A tryptophan closes the chain of ferredoxin:thioredoxin reductase from the Asgard group, placing a broad aromatic ring at the end of a charged tail. This protein, possibly one domain of a larger whole, is the target of a helical minibinder of 63 residues. All structures and binding effects described here are computed, and however plausible, none is measured.

Target: MKEKTAEDVSKYVKQVADKRGWILHPNDDGTLDMLVDGLKDYYNRVGYFNCPCRDSYEDMKFDRDIMCPCDYAQPDIDEFGRCYCALFLDPDFDFKVEIEMIPERRPEEKW

Starting binder: QRRERARVYRKLQEAIQLLIFNPGAADNEEFIEEMIELMKELGGEDFSFLFKMFLSLMKKKKQ

Computed backbone of the complex, before any changes:
Amino acid sequence: MKEKTAEDVSKYVKQVADKRGWILHPNDDGTLDMLVDGLKDYYNRVGYFNCPCRDSYEDMKFDRDIMCPCDYAQPDIDEFGRCYCALFLDPDFDFKVEIEMIPERRPEEKW
Amino acid sequence: QRRERARVYRKLQEAIQLLIFNPGAADNEEFIEEMIELMKELGGEDFSFLFKMFLSLMKKKKQ
């Protein structure tokens, strides 16, 4: 397996955001870098991109719904303005409004 | 065992979200103590991303 760099992962998440009509979390405080590093480290250890904020089976057959971008990202962005780990945001996301915590959409049988 | 682990992960994720969007939460000693206890409950390297992110966000509170 060829390892990915942070640059490789940054390009990937940018392509996802552009295709889906989302924006990436700003990096002025380093948050985007931290999320990218989490995706990169997981990919280089396990072999696919997984949600950095969810527990993983480390087996694609069981993690398919939470591979990044996850099946829940669009409805979470629609309802709360951001995906579960905050990597992807609604283009109109307002940082001045206090966030709501995102309840887990993943069915309990998959936890 | 996995359902309990998932609930602890969710609490940690919520704390990380709070730190990302409200860095002043790092000044709350009770919040920080709760985060530390949650990380202890998980043990091992399986929570290493959330732990690394917590440490990074704690450093940024000094901005």

The binder presents helices 1 and 4 to the target. Edits always refer to binder positions, and each mutant is built on and compared with the baseline, the best design so far.

## Mutant 1

Y to N at position 9 with M to L at position 53: a worse binder, by prediction. Binder Y9 lies against target R54 and D55, whereas asparagine only grazes D55. Leucine keeps target M34 but loses L35. Both edits reduce contact, so either may be responsible.

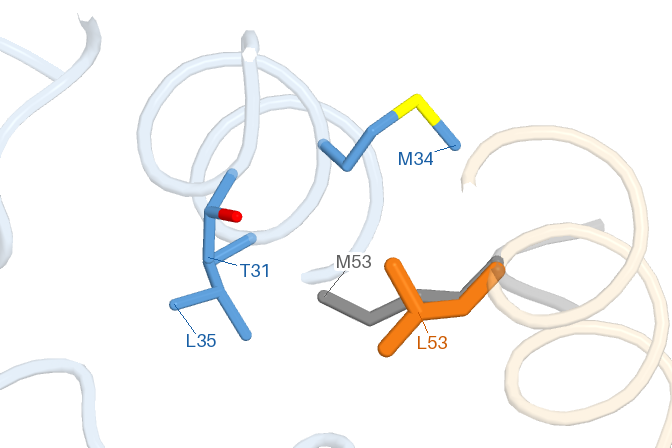
M to L at position 53 near target T31, M34 and L35, with the old side chain gray, the new one orange and target residues blue. In every panel, a dashed line is a polar contact in that particular model; only those that persist from model to model count as bonds in the text.

## Mutant 2

With I to Y at position 20, predicted affinity falls sharply. The isoleucine, on helix 1, rests against target T31. The mutant cannot be placed reliably on the target, which suggests too little room for a large ring.

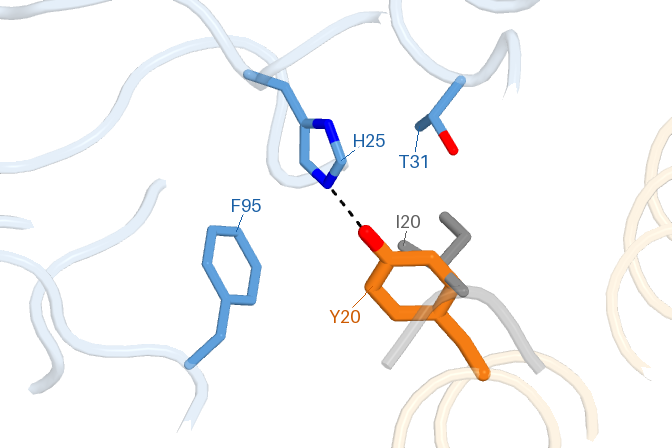
I to Y at position 20, with target H25, T31 and F95.

## Mutant 3

R to V at position 3 roughly matches the baseline in modelled binding and is not adopted. A salt bridge to target E108 gives way to nonpolar contact with target W111. The bridge may be worth little, or the new contact may compensate.

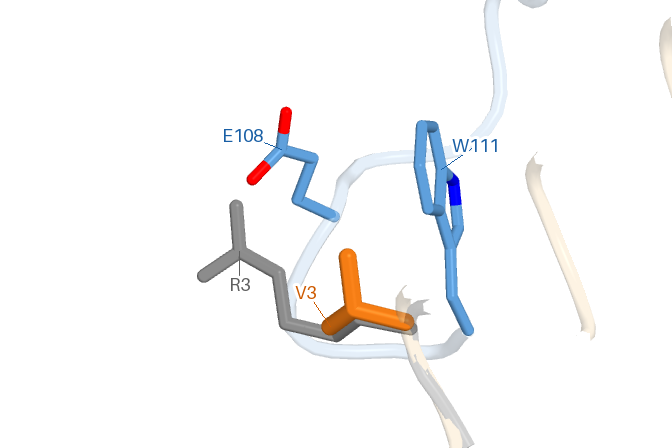
R to V at position 3, with target E108 and W111.

## Mutant 4

For F to Y at position 21 with M to T at position 53, the computed verdict is a large loss. Binder F21 nestles among target H25, R82, A86, F93, F95 and I99, while binder M53 covers target M34 and L35. Both edits bring hydroxyls to largely nonpolar surroundings, but no dependable model of the complex emerges to test that explanation.

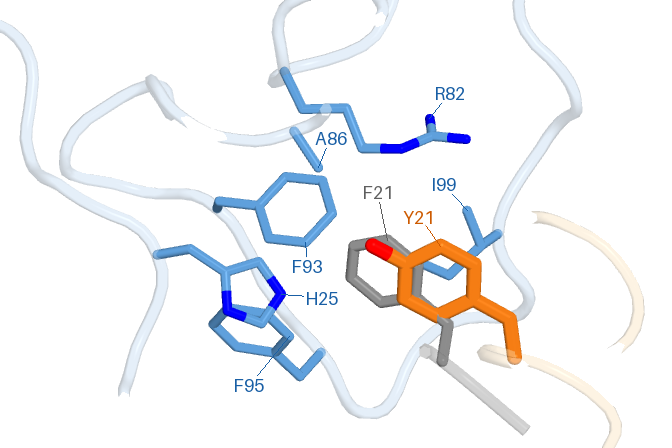
F to Y at position 21, with target H25, R82, A86, F93, F95 and I99.

## Mutant 5

R to E at position 2 with Q to L at position 17: weaker predicted binding. Binder R2 pairs with target D55 and hydrogen-bonds to Y57 and the W111 backbone; glutamate, opposite in charge, holds none of them. Leucine touches target R82 but cannot reproduce the glutamine's hydrogen bonds to R82 and the C85 backbone. Either loss could matter.

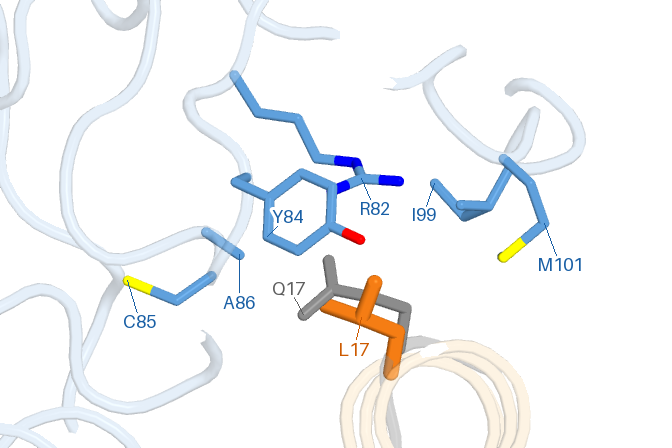
Q to L at position 17, with target R82, C85 and M101.

## Mutant 6

With R to Y at position 2 and Q to I at position 13, expected affinity drops steeply. Tyrosine lacks the charge that suits target D55, and isoleucine cannot make the glutamine's hydrogen bond to the target Y84 backbone. The mutant's placement is too uncertain to show which matters more.

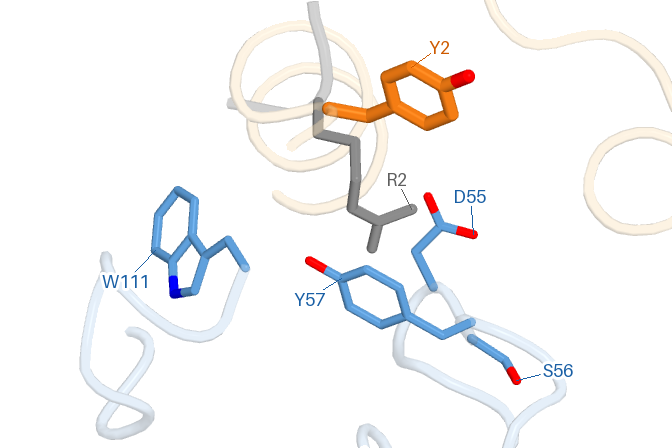
R to Y at position 2, with target D55, Y57 and W111.

## Mutant 7

F to Y at position 21 with F to L at position 49 underperforms the baseline in modelled binding. Tyrosine retains target R82, F95 and I99 but loses H25, A86 and F93. On helix 4, leucine leaves the phenylalanine's seat at target L35, G38 and P52 for D41 and Y42. Both original rings appear to fit better, though their contributions cannot be separated.

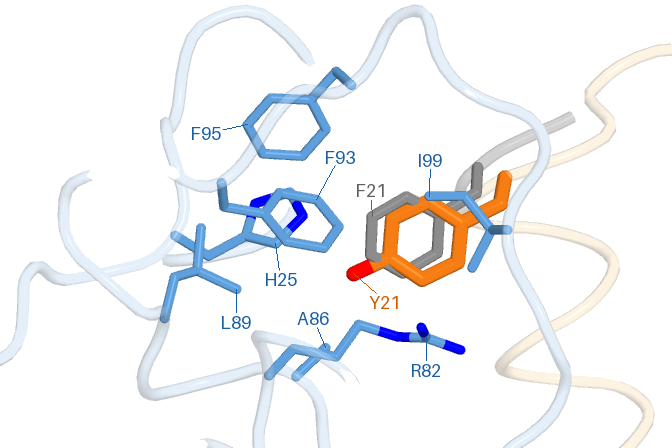
F to Y at position 21, with target H25, R82, A86, F93, F95 and I99.

## Mutant 8

For I to V at position 20 with L to R at position 57, the computed verdict is a loss. The smaller valine only brushes target H25, D29 and T31. Arginine trades contact with target M34 for a salt bridge to D29 and a hydrogen bond to T31, which apparently do not repay the lost packing.

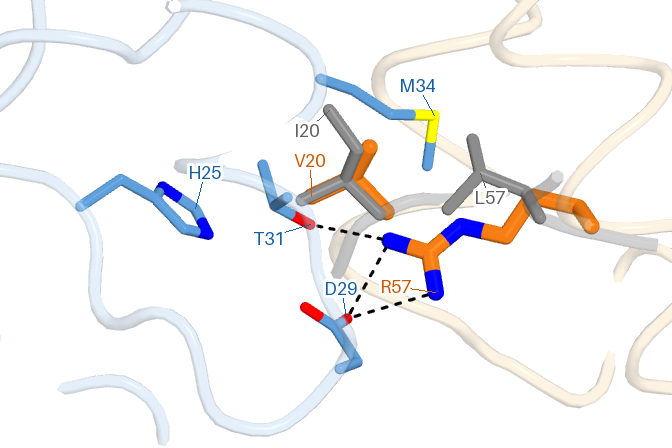
L to R at position 57 and I to V at position 20, with target H25, D29, T31 and M34.

## Mutant 9

S to H at position 56: a better predicted binder, and the new baseline. Serine touches only target M34. Histidine keeps that contact, reaches G30 and hydrogen-bonds to the D29 backbone, while binder K60 shifts from that backbone to a salt bridge with D29. The ring probably helps by combining reach with a hydrogen-bond donor.

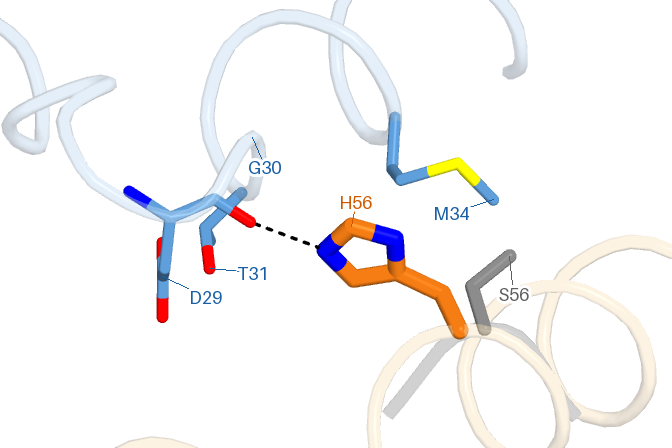
S to H at position 56, with target D29, G30 and M34.

## Mutant 10

With A to S at position 6 and K to V at position 60, predicted affinity rises, and both edits are carried forward. Serine touches target W111 as alanine does. Valine stays against target D29, and binder K61 takes over the salt bridge. These similar contacts do not readily explain the gain.

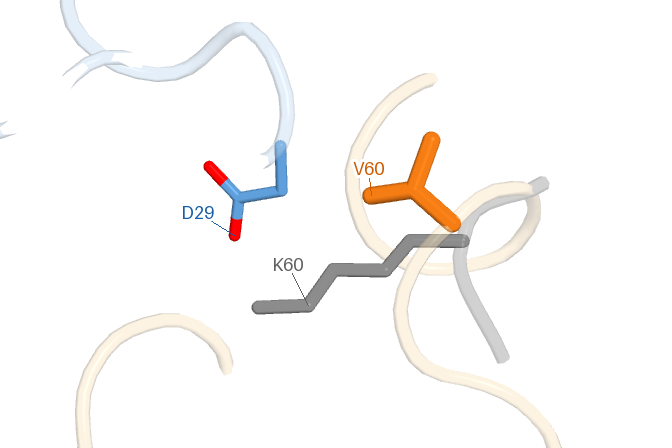
K to V at position 60, with target D29.

## Mutant 11

M to L at position 53, on its own, trails the baseline in modelled binding. Leucine again holds target M34 and loses L35. Hydrophobicity alone seems insufficient: the longer, unbranched methionine spans both residues.

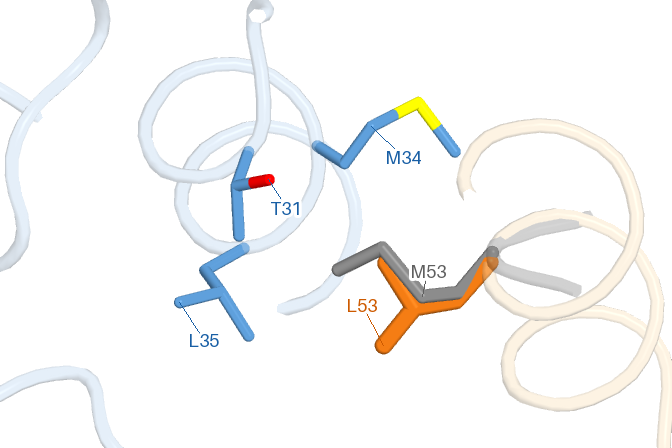
M to L at position 53, with target T31, M34 and L35.

## Mutant 12

For Q to M at position 13 with D to K at position 27, the computed verdict is a loss. Methionine preserves contact with target C53 and Y84 but gives up the hydrogen bond to the Y84 backbone. Position 27, on helix 2, has no lasting target contact in either form, so the missing bond is the likelier cause.

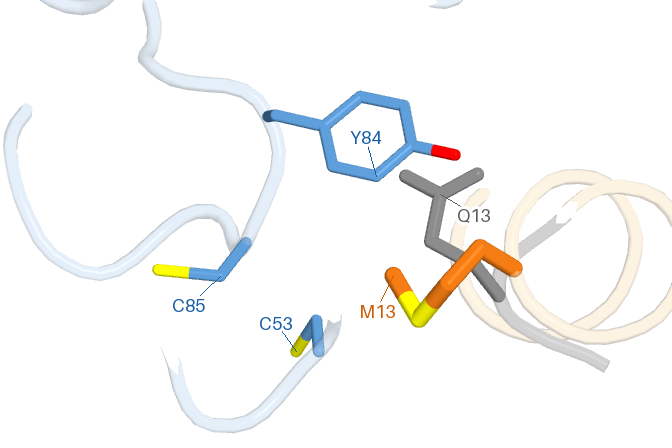
Q to M at position 13, with target C53, Y84 and C85.

## Mutant 13

R to Q at position 10 with L to F at position 18: stronger predicted binding, and both edits join the baseline. Arginine engages target P103 and the I102 backbone; glutamine instead lies against E104 and W111. Phenylalanine, like leucine, meets target M101. Binder R7 also gains a salt bridge to target E108, and binder Q13 an additional hydrogen bond to target Y84. Neither edit can be credited alone.

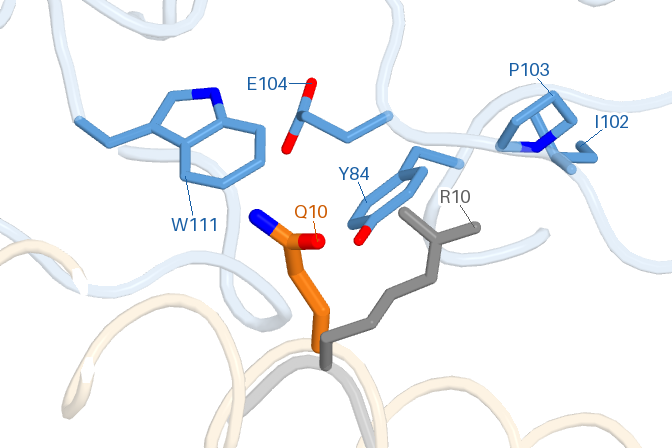
R to Q at position 10, with target I102, P103, E104 and W111.

## Mutant 14

With Q to R at position 10 and Q to M at position 13, expected affinity decreases greatly. The restored arginine touches target E104 and W111 just as glutamine does, while methionine forfeits the hydrogen bonds to target Y84. Binder Q17 also loses its bond to the target C85 backbone. The weakened polar network may explain part of the drop.

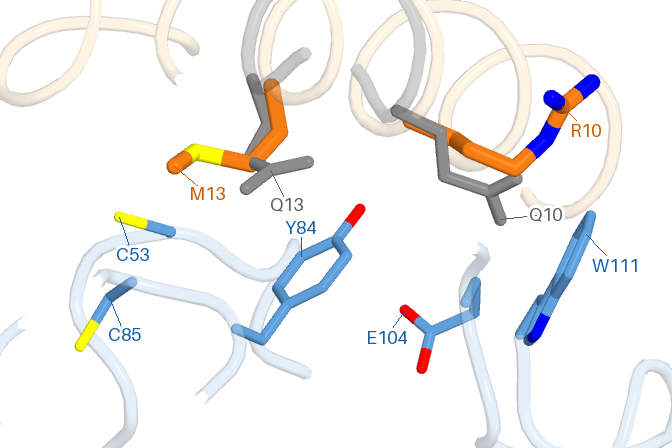
Q to M at position 13 and Q to R at position 10, with target C53, Y84, C85, E104 and W111.

## Mutant 15

F to H at position 21 with K to Q at position 61 falls far short of the baseline in modelled binding. The smaller, more polar histidine all but abandons the phenylalanine's pocket, only skimming target I99. Glutamine loses the salt bridge to target D29. The vacated pocket is plausibly the greater cost.

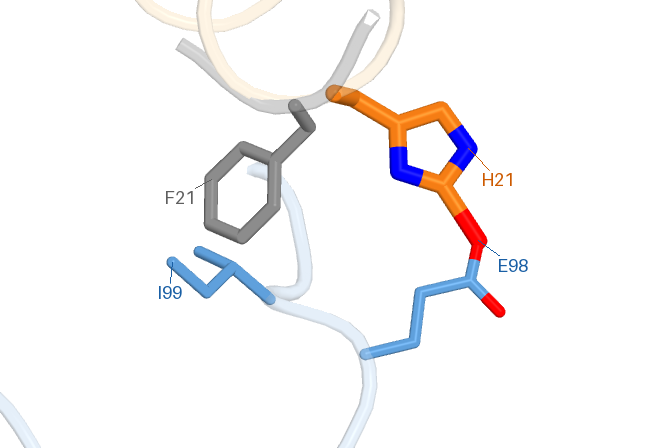
F to H at position 21, with the old binder laid onto the new pose, near target E98 and I99.

## Mutant 16

For Q to M at position 13 with M to L at position 53, the computed verdict is a loss. The hydrogen bonds to target Y84 disappear, and leucine loses target L35 while scarcely reaching M34. The edit at 53 is unfavorable alone, so the share of position 13 remains uncertain.

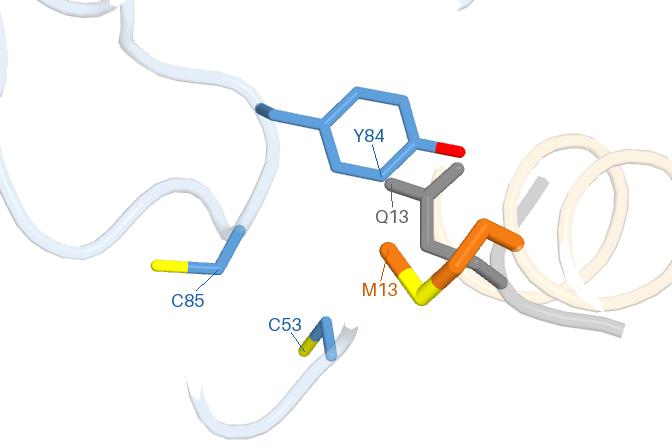
Q to M at position 13, with target C53, Y84 and C85.

## Mutant 17

Y to M at position 9 with Q to M at position 13: a poorer binder in the prediction. Methionine at 9 keeps target R54 and D55 but loses the tyrosine's contact with C53. Methionine at 13 again makes no hydrogen bond to target Y84, a recurring deficit that implicates this edit without isolating it.

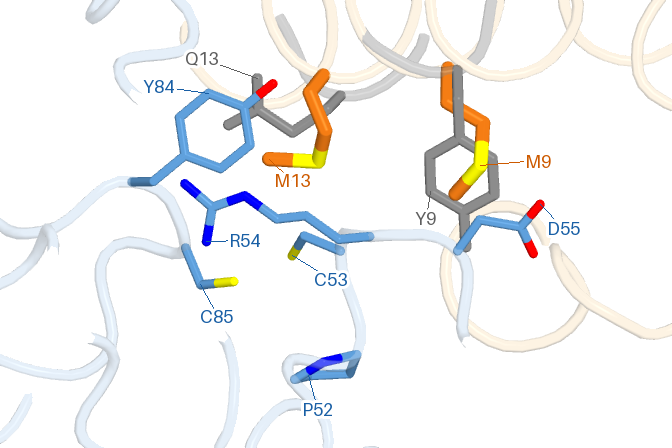
Y to M at position 9 and Q to M at position 13, with target C53, R54, D55 and Y84.

## Mutant 18

With Q to F at position 10 and H to D at position 56, predicted affinity declines sharply. Phenylalanine retains target E104 and W111. Aspartate keeps target M34 but loses G30 and the hydrogen bond to the D29 backbone, and its charge may be unwelcome near that acidic residue. The binder also shifts, and its R7 loses the salt bridge to target E108.

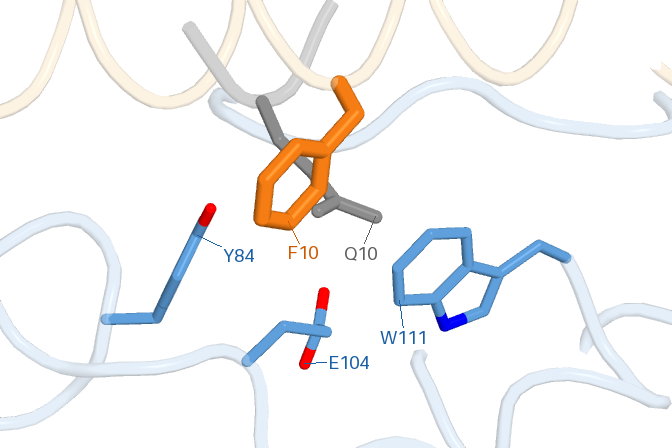
Q to F at position 10, with target Y84, E104 and W111.

## What the predictions favor

The best design is mutant 13, predicted to bind far better than the start, with a confidently modelled interface. It carries A to S at position 6, R to Q at 10, L to F at 18, S to H at 56 and K to V at 60.

Final binder: QRRERSRVYQKLQEAIQFLIFNPGAADNEEFIEEMIELMKELGGEDFSFLFKMFLHLMKVKKQ

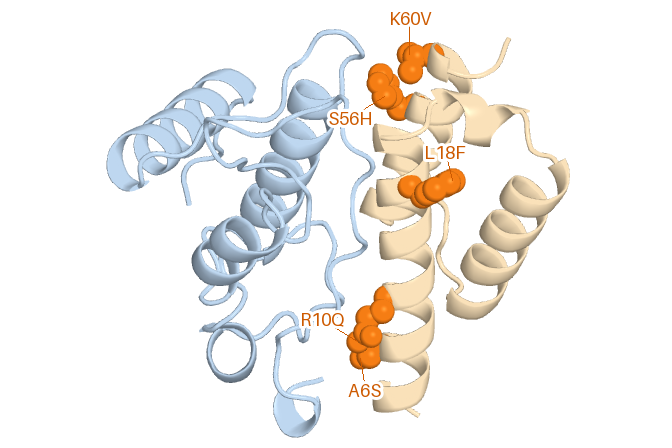
The final complex, with the target pale blue, the binder pale orange and side chains that differ from the start as orange spheres.

On helix 1, the predictions favor phenylalanine at 21 in the pocket around target F93, F95 and I99, isoleucine at 20 against T31, and tyrosine at 9 over C53, R54 and D55. Glutamines at 13 and 17 supply hydrogen bonds to target Y84, R82 and C85, and arginine at 2 complements D55. Glutamine at 10 and phenylalanine at 18 are favored as a pair, while position 3 tolerates valine.

On helix 4, they favor phenylalanine at 49 and methionine at 53 over target M34 and L35, histidine at 56 bonding to the D29 backbone, and a nearby lysine for the charge of D29.

The clearest things to avoid, each tested alone, are tyrosine at 20 and leucine at 53. Paired edits also argue against more polar rings at 21, nonpolar replacements at 13 and 17, and acidic side chains at 2 and 56.